# Designing a nanobody against Nudix hydrolase 18

The target is avian Nudix hydrolase 18, possibly a single domain of it: MGEAPAAELDAVLGGGGWDVGANFEGPPPPTGPVRLGRNACYVVLAVLFNEEDEVLLVQEAKAECRGRWYLPAGRMEPGEGIVAAMRREVKEETGLECQPLSLLALEERGPAWIRFAFLARPTGPPDGHWCPL

The starting nanobody, numbered sequentially along its chain: QVQLQESGGGLVQPGGSLRLSCAASGSNVSFYDVGWYRQAPGKQREPVAISINGVIILYAEPVKGRFTISRDNAQNKVYLQMNSLKPEDTAVYYCWLLDPPEDEASWGQGTQVTVSS

Backbone model:
Amino acid sequence: MGEAPAAELDAVLGGGGWDVGANFEGPPPPTGPVRLGRNACYVVLAVLFNEEDEVLLVQEAKAECRGRWYLPAGRMEPGEGIVAAMRREVKEETGLECQPLSLLALEERGPAWIRFAFLARPTGPPDGHWCPL
Amino acid sequence: QVQLQESGGGLVQPGGSLRLSCAASGSNVSFYDVGWYRQAPGKQREPVAISINGVIILYAEPVKGRFTISRDNAQNKVYLQMNSLKPEDTAVYYCWLLDPPEDEASWGQGTQVTVSS
């Protein structure tokens, strides 16, 4: 059966998984207990689609003068839930409220860094900068 | 420090195809978010395709269905297959890698794509 990549997404959304047969090499693990915000970093990233199937990108601060456009993203703060962090970062960077729909991906670049990628939908009037991507 | 070199650009007629290649050295592309951006004369550099850890793949609306980003971790390369090319696709195309923990991007020198009869 030649199933599309959506099968992996469905497995993640249903609480399943798949076999990751890769060898990962990364920095040495922390020498003490893992503490969010001290020696470990959780990052949220949001893929927002509007009703026209456009993806919302934000432009990085012009201090670097690079013109870089990327997805809304940021660190989860200590004492914050991961979904709340995603909604906060979207609000801070775009001005939009959003409805989280699913977790698309979880990536460890370990052991001290983990990124959660969410699919979400804006729930207010558009006042951010939409890119037809 | 990763260094990037694009190739595969050139002059092509409308409706034609090109395959851009980006050779990376100094680090493994598997550690990065990767992408292609383009800059047409007189315009700002804009994203064309972004691949986040190979799982989330996003395309700019004008290129959806025509362009495909891919990577080959064994050869340490990133590709952009461009089909059904239009004059509007004329631009310098840049390979781009983002190191997510450091939030630091690397750019190639660019390769010119010209779609004209």

All structures and binding effects here are computed and have not been tested experimentally.

## Round 1: D33L

True or false: relative to the starting design, D33L would favor binding.

Prediction: False; it would strongly disfavor binding.

The nanobody's Asp33, in CDR1, forms a salt bridge with target Arg115 and a hydrogen bond with target Tyr70, despite the like-charged Glu107 nearby. Leucine can do neither, which probably explains why the variant finds no reliable pose.

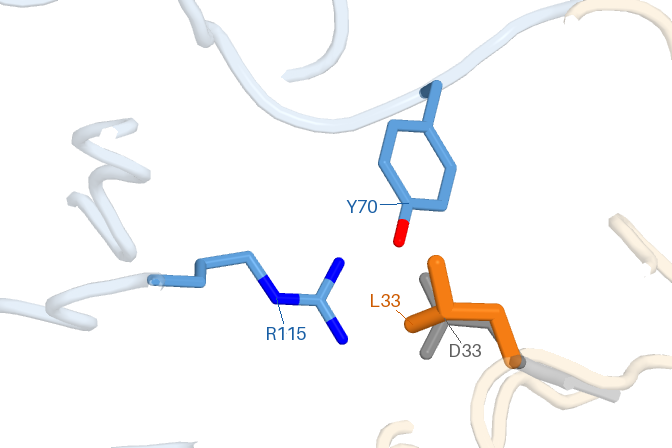
D33L overlaid on the earlier pose near Tyr70 and Arg115, with the old side chain gray, the new one orange and target residues blue. Each close-up shows one of several predicted models, with close polar atoms joined by dashes; the text follows the consensus of the predictions, so the two can differ.

## Round 2: L98F and P101M

Would you keep the L98F/P101M variant or drop it?

Prediction: Keep it; modeled binding improves.

Both CDR3 positions retain their target partners: Phe98 lies against Tyr70, and Met101 against Arg109 and Trp113. The nanobody's Pro100 also gains contact with Arg109. Ring-to-ring packing may help at 98, though the swaps' effects can't be separated here. This becomes the current lead.

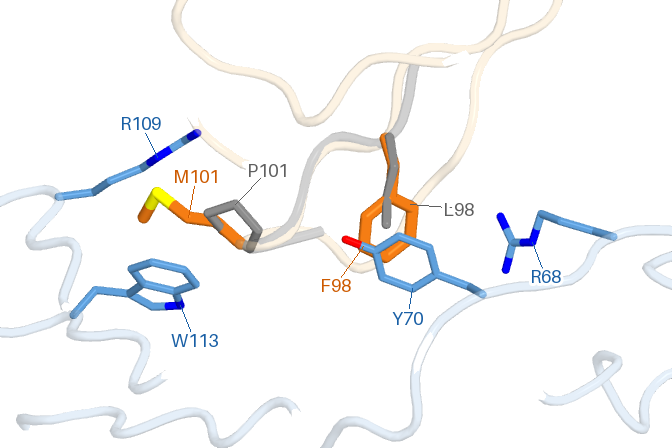
L98F and P101M with target Arg68, Tyr70, Arg109 and Trp113.

## Round 3: L58K and Y59V

Compared with the current lead, does the L58K/Y59V version bind better?

Prediction: No, computed binding declines sharply.

In CDR2, Leu58 nestles against target Val55, Leu71 and Leu133, while Tyr59 only grazes Leu133. The variant cannot be placed with confidence. Pushing a charge into that greasy patch is a plausible cause, but Y59V may contribute.

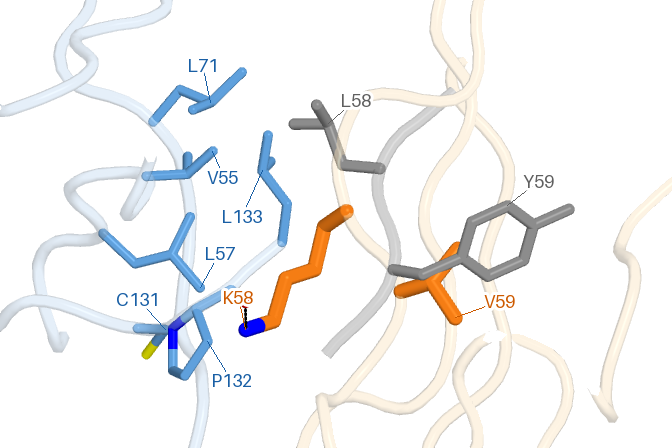
L58K and Y59V near target Val55, Leu57, Leu71 and Leu133.

## Round 4: D33V and Y59R

If the D33V/Y59R variant were built, would it beat the current lead?

Prediction: Probably not; it would fall far short.

Again, no dependable pose emerges. Valine, like leucine, cannot replace Asp33's bonds to target Tyr70 and Arg115. Arginine simultaneously replaces the peripheral Tyr59, so its own effect is unknown.

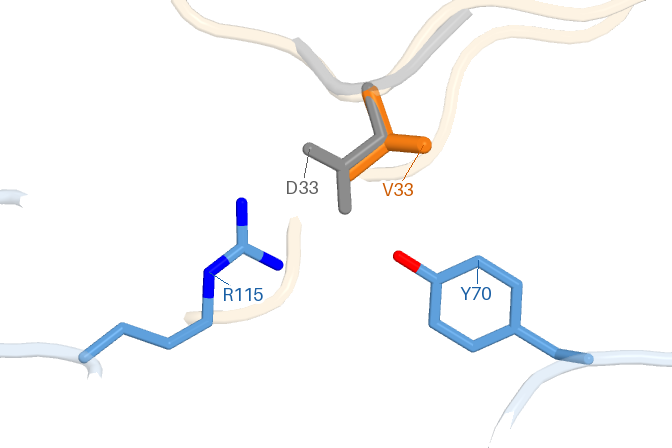
D33V overlaid on the earlier pose beside target Tyr70 and Arg115.

## Round 5: W96Y and P100I

True or false: W96Y with P100I would bind better than the current lead.

Prediction: False; the pair would weaken binding.

In CDR3, Trp96 touches target Arg68 and Tyr70, but tyrosine reaches only Arg68. Pro100 rests on target Arg109, Trp113 and Arg115, while isoleucine keeps only Trp113. The nanobody's Asp33 and Phe98 also lose their hold on Tyr70. New contacts with target Trp69 and Leu57 apparently don't compensate.

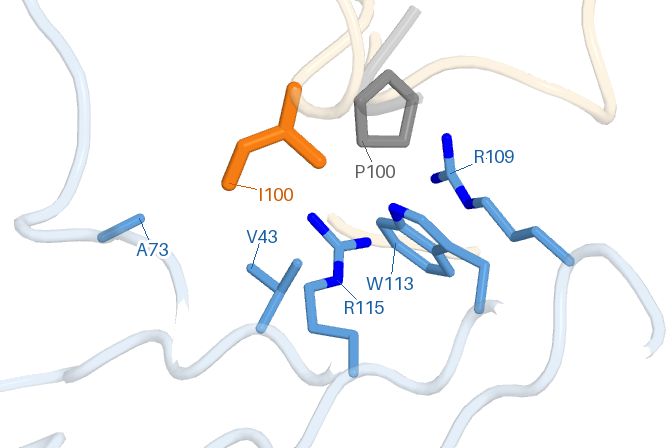
P100I with target Arg109, Trp113 and Arg115.

## Round 6: S30Q and F98R

Is the S30Q/F98R variant one to keep or drop?

Prediction: Drop it; modeled binding suffers.

Arg98 still lies against target Tyr70, but brings a positive charge close to target Arg115, which is probably unwelcome. In CDR1, Ser30 only brushes target Arg109, and glutamine finds no lasting partner. Arg109 also trades its contact with the nanobody's Pro100 for packing against Phe31.

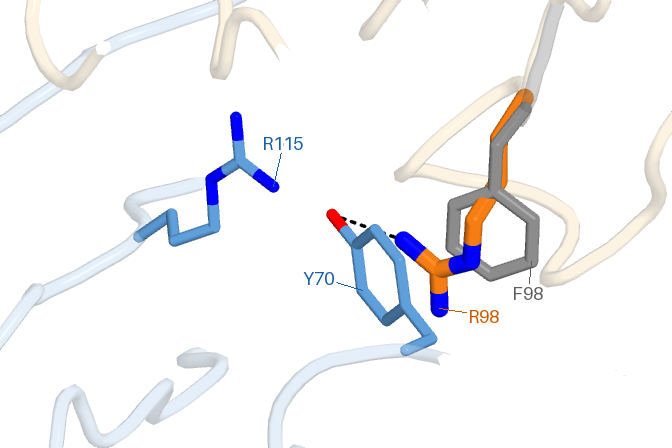
F98R beside target Tyr70 and Arg115, with the old binder overlaid on the new pose.

## Round 7: W96D

Does W96D improve on the current lead's binding?

Prediction: No, computed binding is on a par.

Tryptophan's packing against target Arg68 and Tyr70 gives way to a salt bridge with Arg68. The nanobody's Asp33 loses its hydrogen bond to Tyr70, and smaller contacts shift in CDR2. Charge pairing seems to offset the lost surface, and the lead stays unchanged.

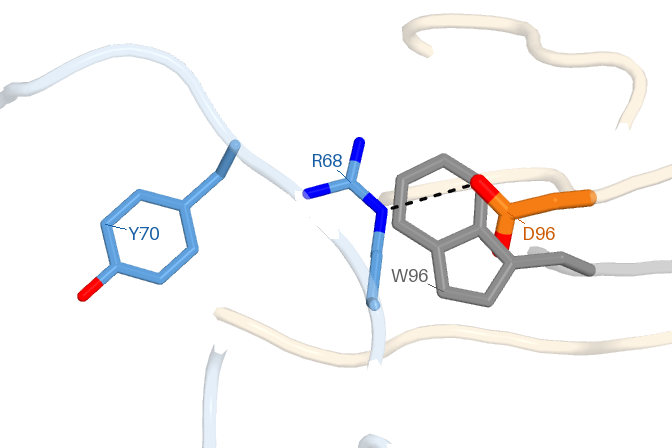
W96D with target Arg68 and Tyr70.

## Round 8: N53M

Would an N53M variant outperform the current lead?

Prediction: Most likely, yes.

Asn53, in CDR2, sits against target Glu107. Methionine instead reaches Ala105, Arg115 and Ala117 on the target's strands, where a flexible, nonpolar chain plausibly suits the small alanines. The nanobody's Asp99 also regains a salt bridge with target Arg109, while its Ile52 leaves target Leu45. N53M joins the lead.

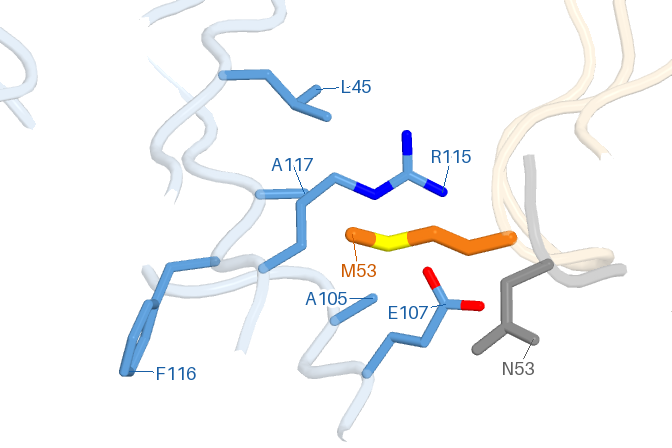
N53M with target Ala105, Glu107, Arg115 and Ala117.

## Round 9: Y32I and D33E

True or false: Y32I with D33E would favor binding over the current lead.

Prediction: False; binding would be weaker.

Glu33 preserves the salt bridge to target Arg115, while Ile32 loses tyrosine's faint touch on target Arg109. The pose shifts, costing Arg109 its hydrogen bond to the nanobody's Phe31 backbone and its packing with Pro100. Glutamate's extra length could be responsible, as could the change at 32.

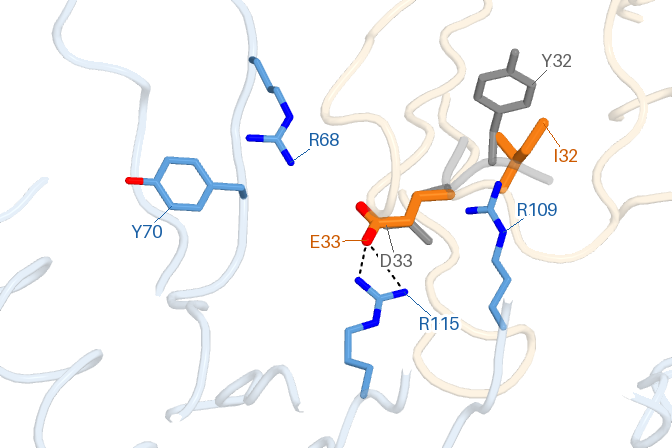
Y32I and D33E near target Tyr70, Arg109 and Arg115.

## Round 10: D33Y

Should D33Y be kept or dropped?

Prediction: Drop it; modeled binding suffers badly.

Tyrosine can form hydrogen bonds, but it is bulky and lacks the charge that pairs Asp33 with target Arg115. The variant has no convincing pose, suggesting that a polar group alone is not enough here.

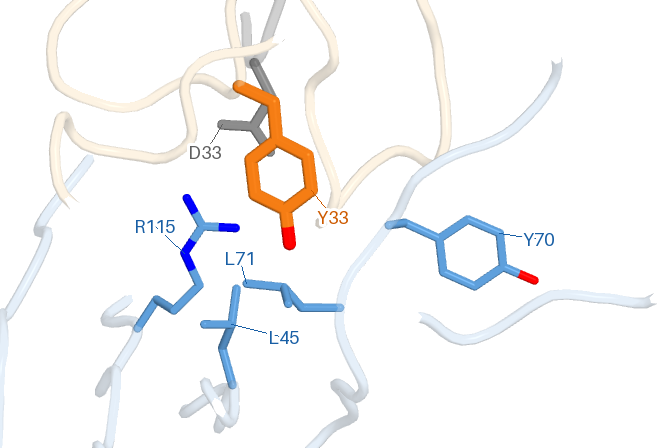
D33Y near target Leu45, Tyr70, Leu71 and Arg115.

## Round 11: I50F and A105D

Next to the current lead, does the I50F/A105D version bind better?

Prediction: Yes, computed binding improves.

In CDR2, Ile50 hardly reaches target Trp69, whereas the larger phenylalanine settles against target Leu57. In CDR3, the nanobody's Ala105 just skims target Arg68, whereas aspartate packs against it and forms a salt bridge. Nanobody Met53, Ala60 and Lys64 also pick up contacts. Either swap could be helping, and both enter the lead.

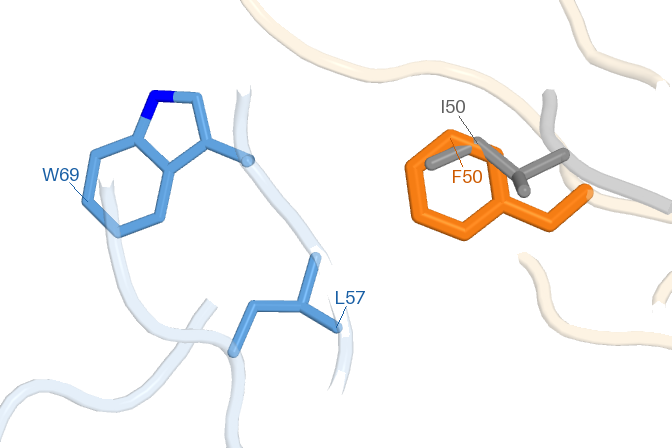
I50F with target Leu57 and Trp69.

## Round 12: L58N

Assuming L58N were built, would it beat the current lead?

Prediction: Probably not; it would fall short.

Leu58 touches target Val55 and Leu71, but asparagine holds only Val55, and the nanobody's Ala60 slips off target Leu133. Together with the earlier lysine variant, this suggests that the patch prefers a hydrophobic partner.

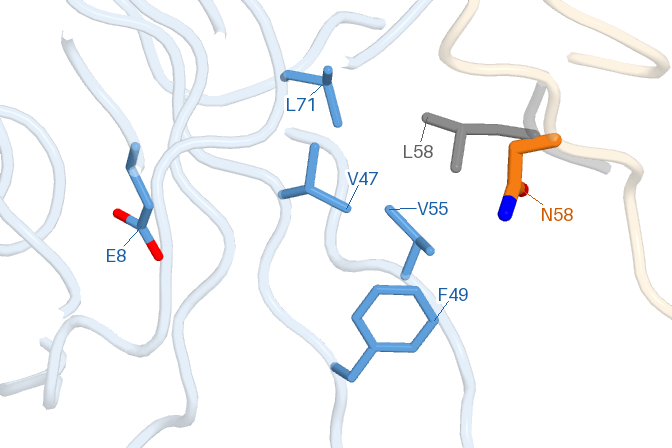
L58N near target Val47, Phe49, Val55 and Leu71.

## Round 13: D33F and I52F

True or false: D33F with I52F would strengthen the current lead's binding.

Prediction: False; it would greatly weaken it.

Phenylalanine removes Asp33's bonds to target Tyr70 and Arg115, and a second ring replaces CDR2's Ile52 beside target Leu71. No trustworthy pose results. This matches the other uncharged replacements at 33, so it says little about I52F itself.

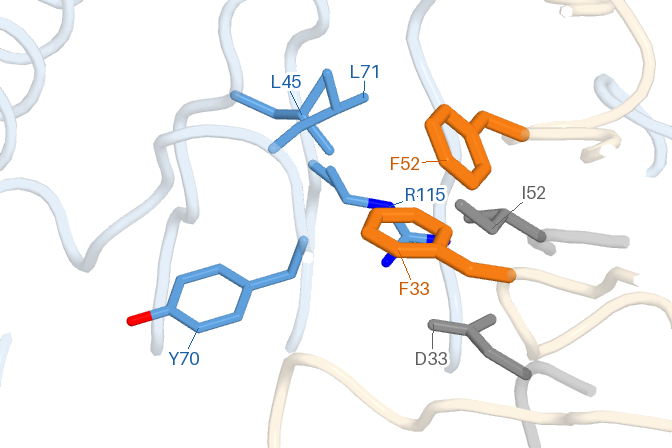
D33F and I52F near target Leu45, Tyr70, Leu71 and Arg115.

## Round 14: M101P and D105A

Would you keep or drop a variant with M101P and D105A?

Prediction: Drop it; modeled binding weakens.

Both swaps restore starting residues. Pro101 touches target Arg109 and Trp113 as methionine does, though neighboring Pro100 loses Arg109. The nanobody's Ala105 gives up the salt bridge and packing with target Arg68. Fresh contacts from nanobody Tyr37 and Phe50 don't appear to cover the loss.

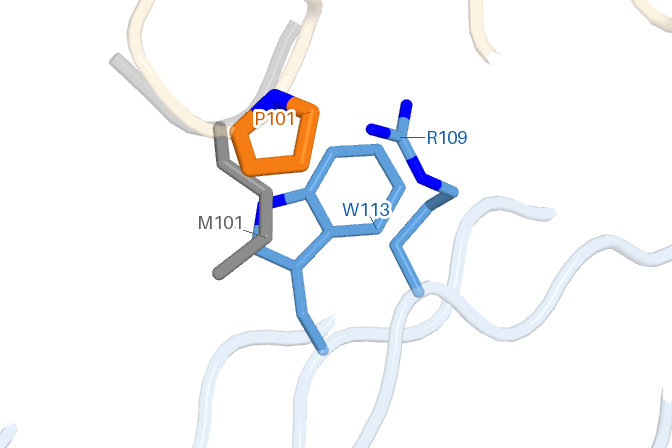
M101P with target Arg109 and Trp113.

## Round 15: M101P

Does M101P alone bind better than the current lead?

Prediction: No, computed binding is about level.

Proline again keeps target Arg109 and Trp113, and Pro100 again loses Arg109. Since this costs little, the previous round's decline points to D105A and its missing salt bridge. It also hints that L98F mattered more in round 2, although the background has since changed. The lead retains Met101.

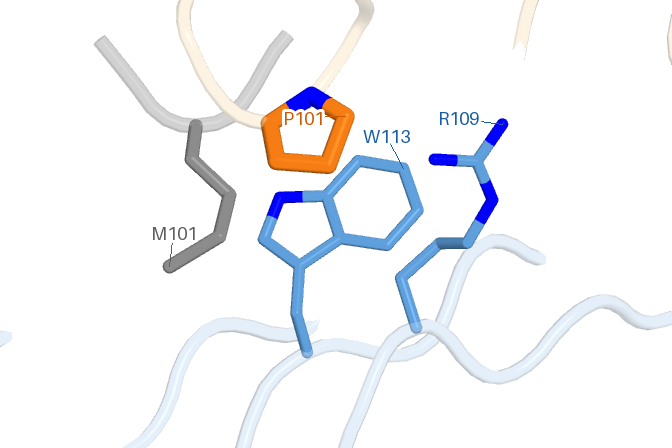
M101P as a single swap beside target Arg109 and Trp113.

## Round 16: M53T and F98Y

If built, would M53T/F98Y beat the current lead?

Prediction: Probably not; they'd be even.

Met53 spreads over target Ala105, Leu106, Glu107, Arg115 and Ala117, while threonine makes only glancing contact. Tyr98 keeps target Tyr70 but loses Phe98's contact with Arg68. Elsewhere, the nanobody gains packing on those two residues and loses some on target Val47 and Leu71. The contacts don't clearly explain the tie, but methionine is apparently dispensable in this combination. The lead stands.

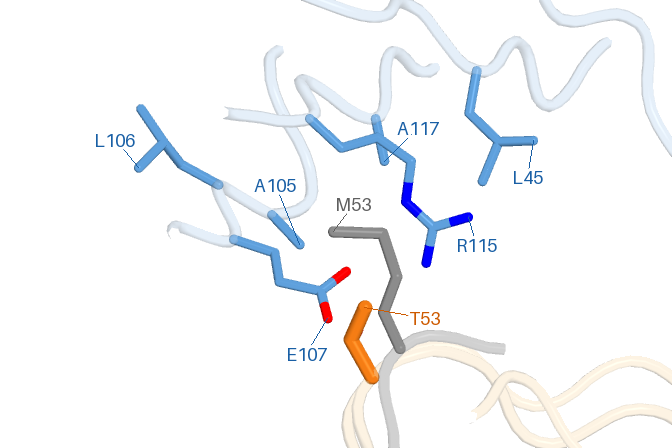
M53T near target Ala105, Leu106, Glu107, Arg115 and Ala117.

## The final design

The best design is the round 11 lead, carrying I50F, N53M, L98F, P101M and A105D: QVQLQESGGGLVQPGGSLRLSCAASGSNVSFYDVGWYRQAPGKQREPVAFSIMGVIILYAEPVKGRFTISRDNAQNKVYLQMNSLKPEDTAVYYCWLFDPMEDEDSWGQGTQVTVSS

It is predicted to bind far better than the starting nanobody, with moderate confidence in the modeled interface.

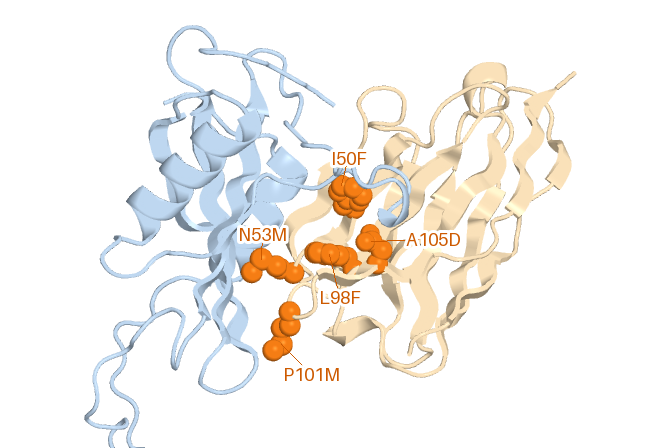
The final complex, with the target pale blue, the nanobody pale orange and side chains that differ from the start as orange spheres.

## What this target wants

The predictions favor acidic side chains facing the target's arginines. Nanobody Asp33, paired with Arg115, is the clearest case: every uncharged replacement tried loses a reliable pose, and even glutamate does worse when combined with Y32I. Asp105 appears to earn its place against target Arg68, which Asp103 also engages, while Asp99 pairs with target Arg109.

They also favor hydrophobic packing from CDR2, with Leu58 on target Val55 and Leu71, Phe50 on Leu57, and methionine over asparagine at 53. In CDR3, the models support an aromatic ring at 98 against target Tyr70 and, more tentatively, Pro100 against Trp113 and its neighboring arginines. Position 96 accepts tryptophan or aspartate, and 101 accepts methionine or proline.

The predictions argue against removing the charge at 33 or 105, putting a polar residue at 58 and, less certainly, placing a positive charge at 98 beside target Arg115.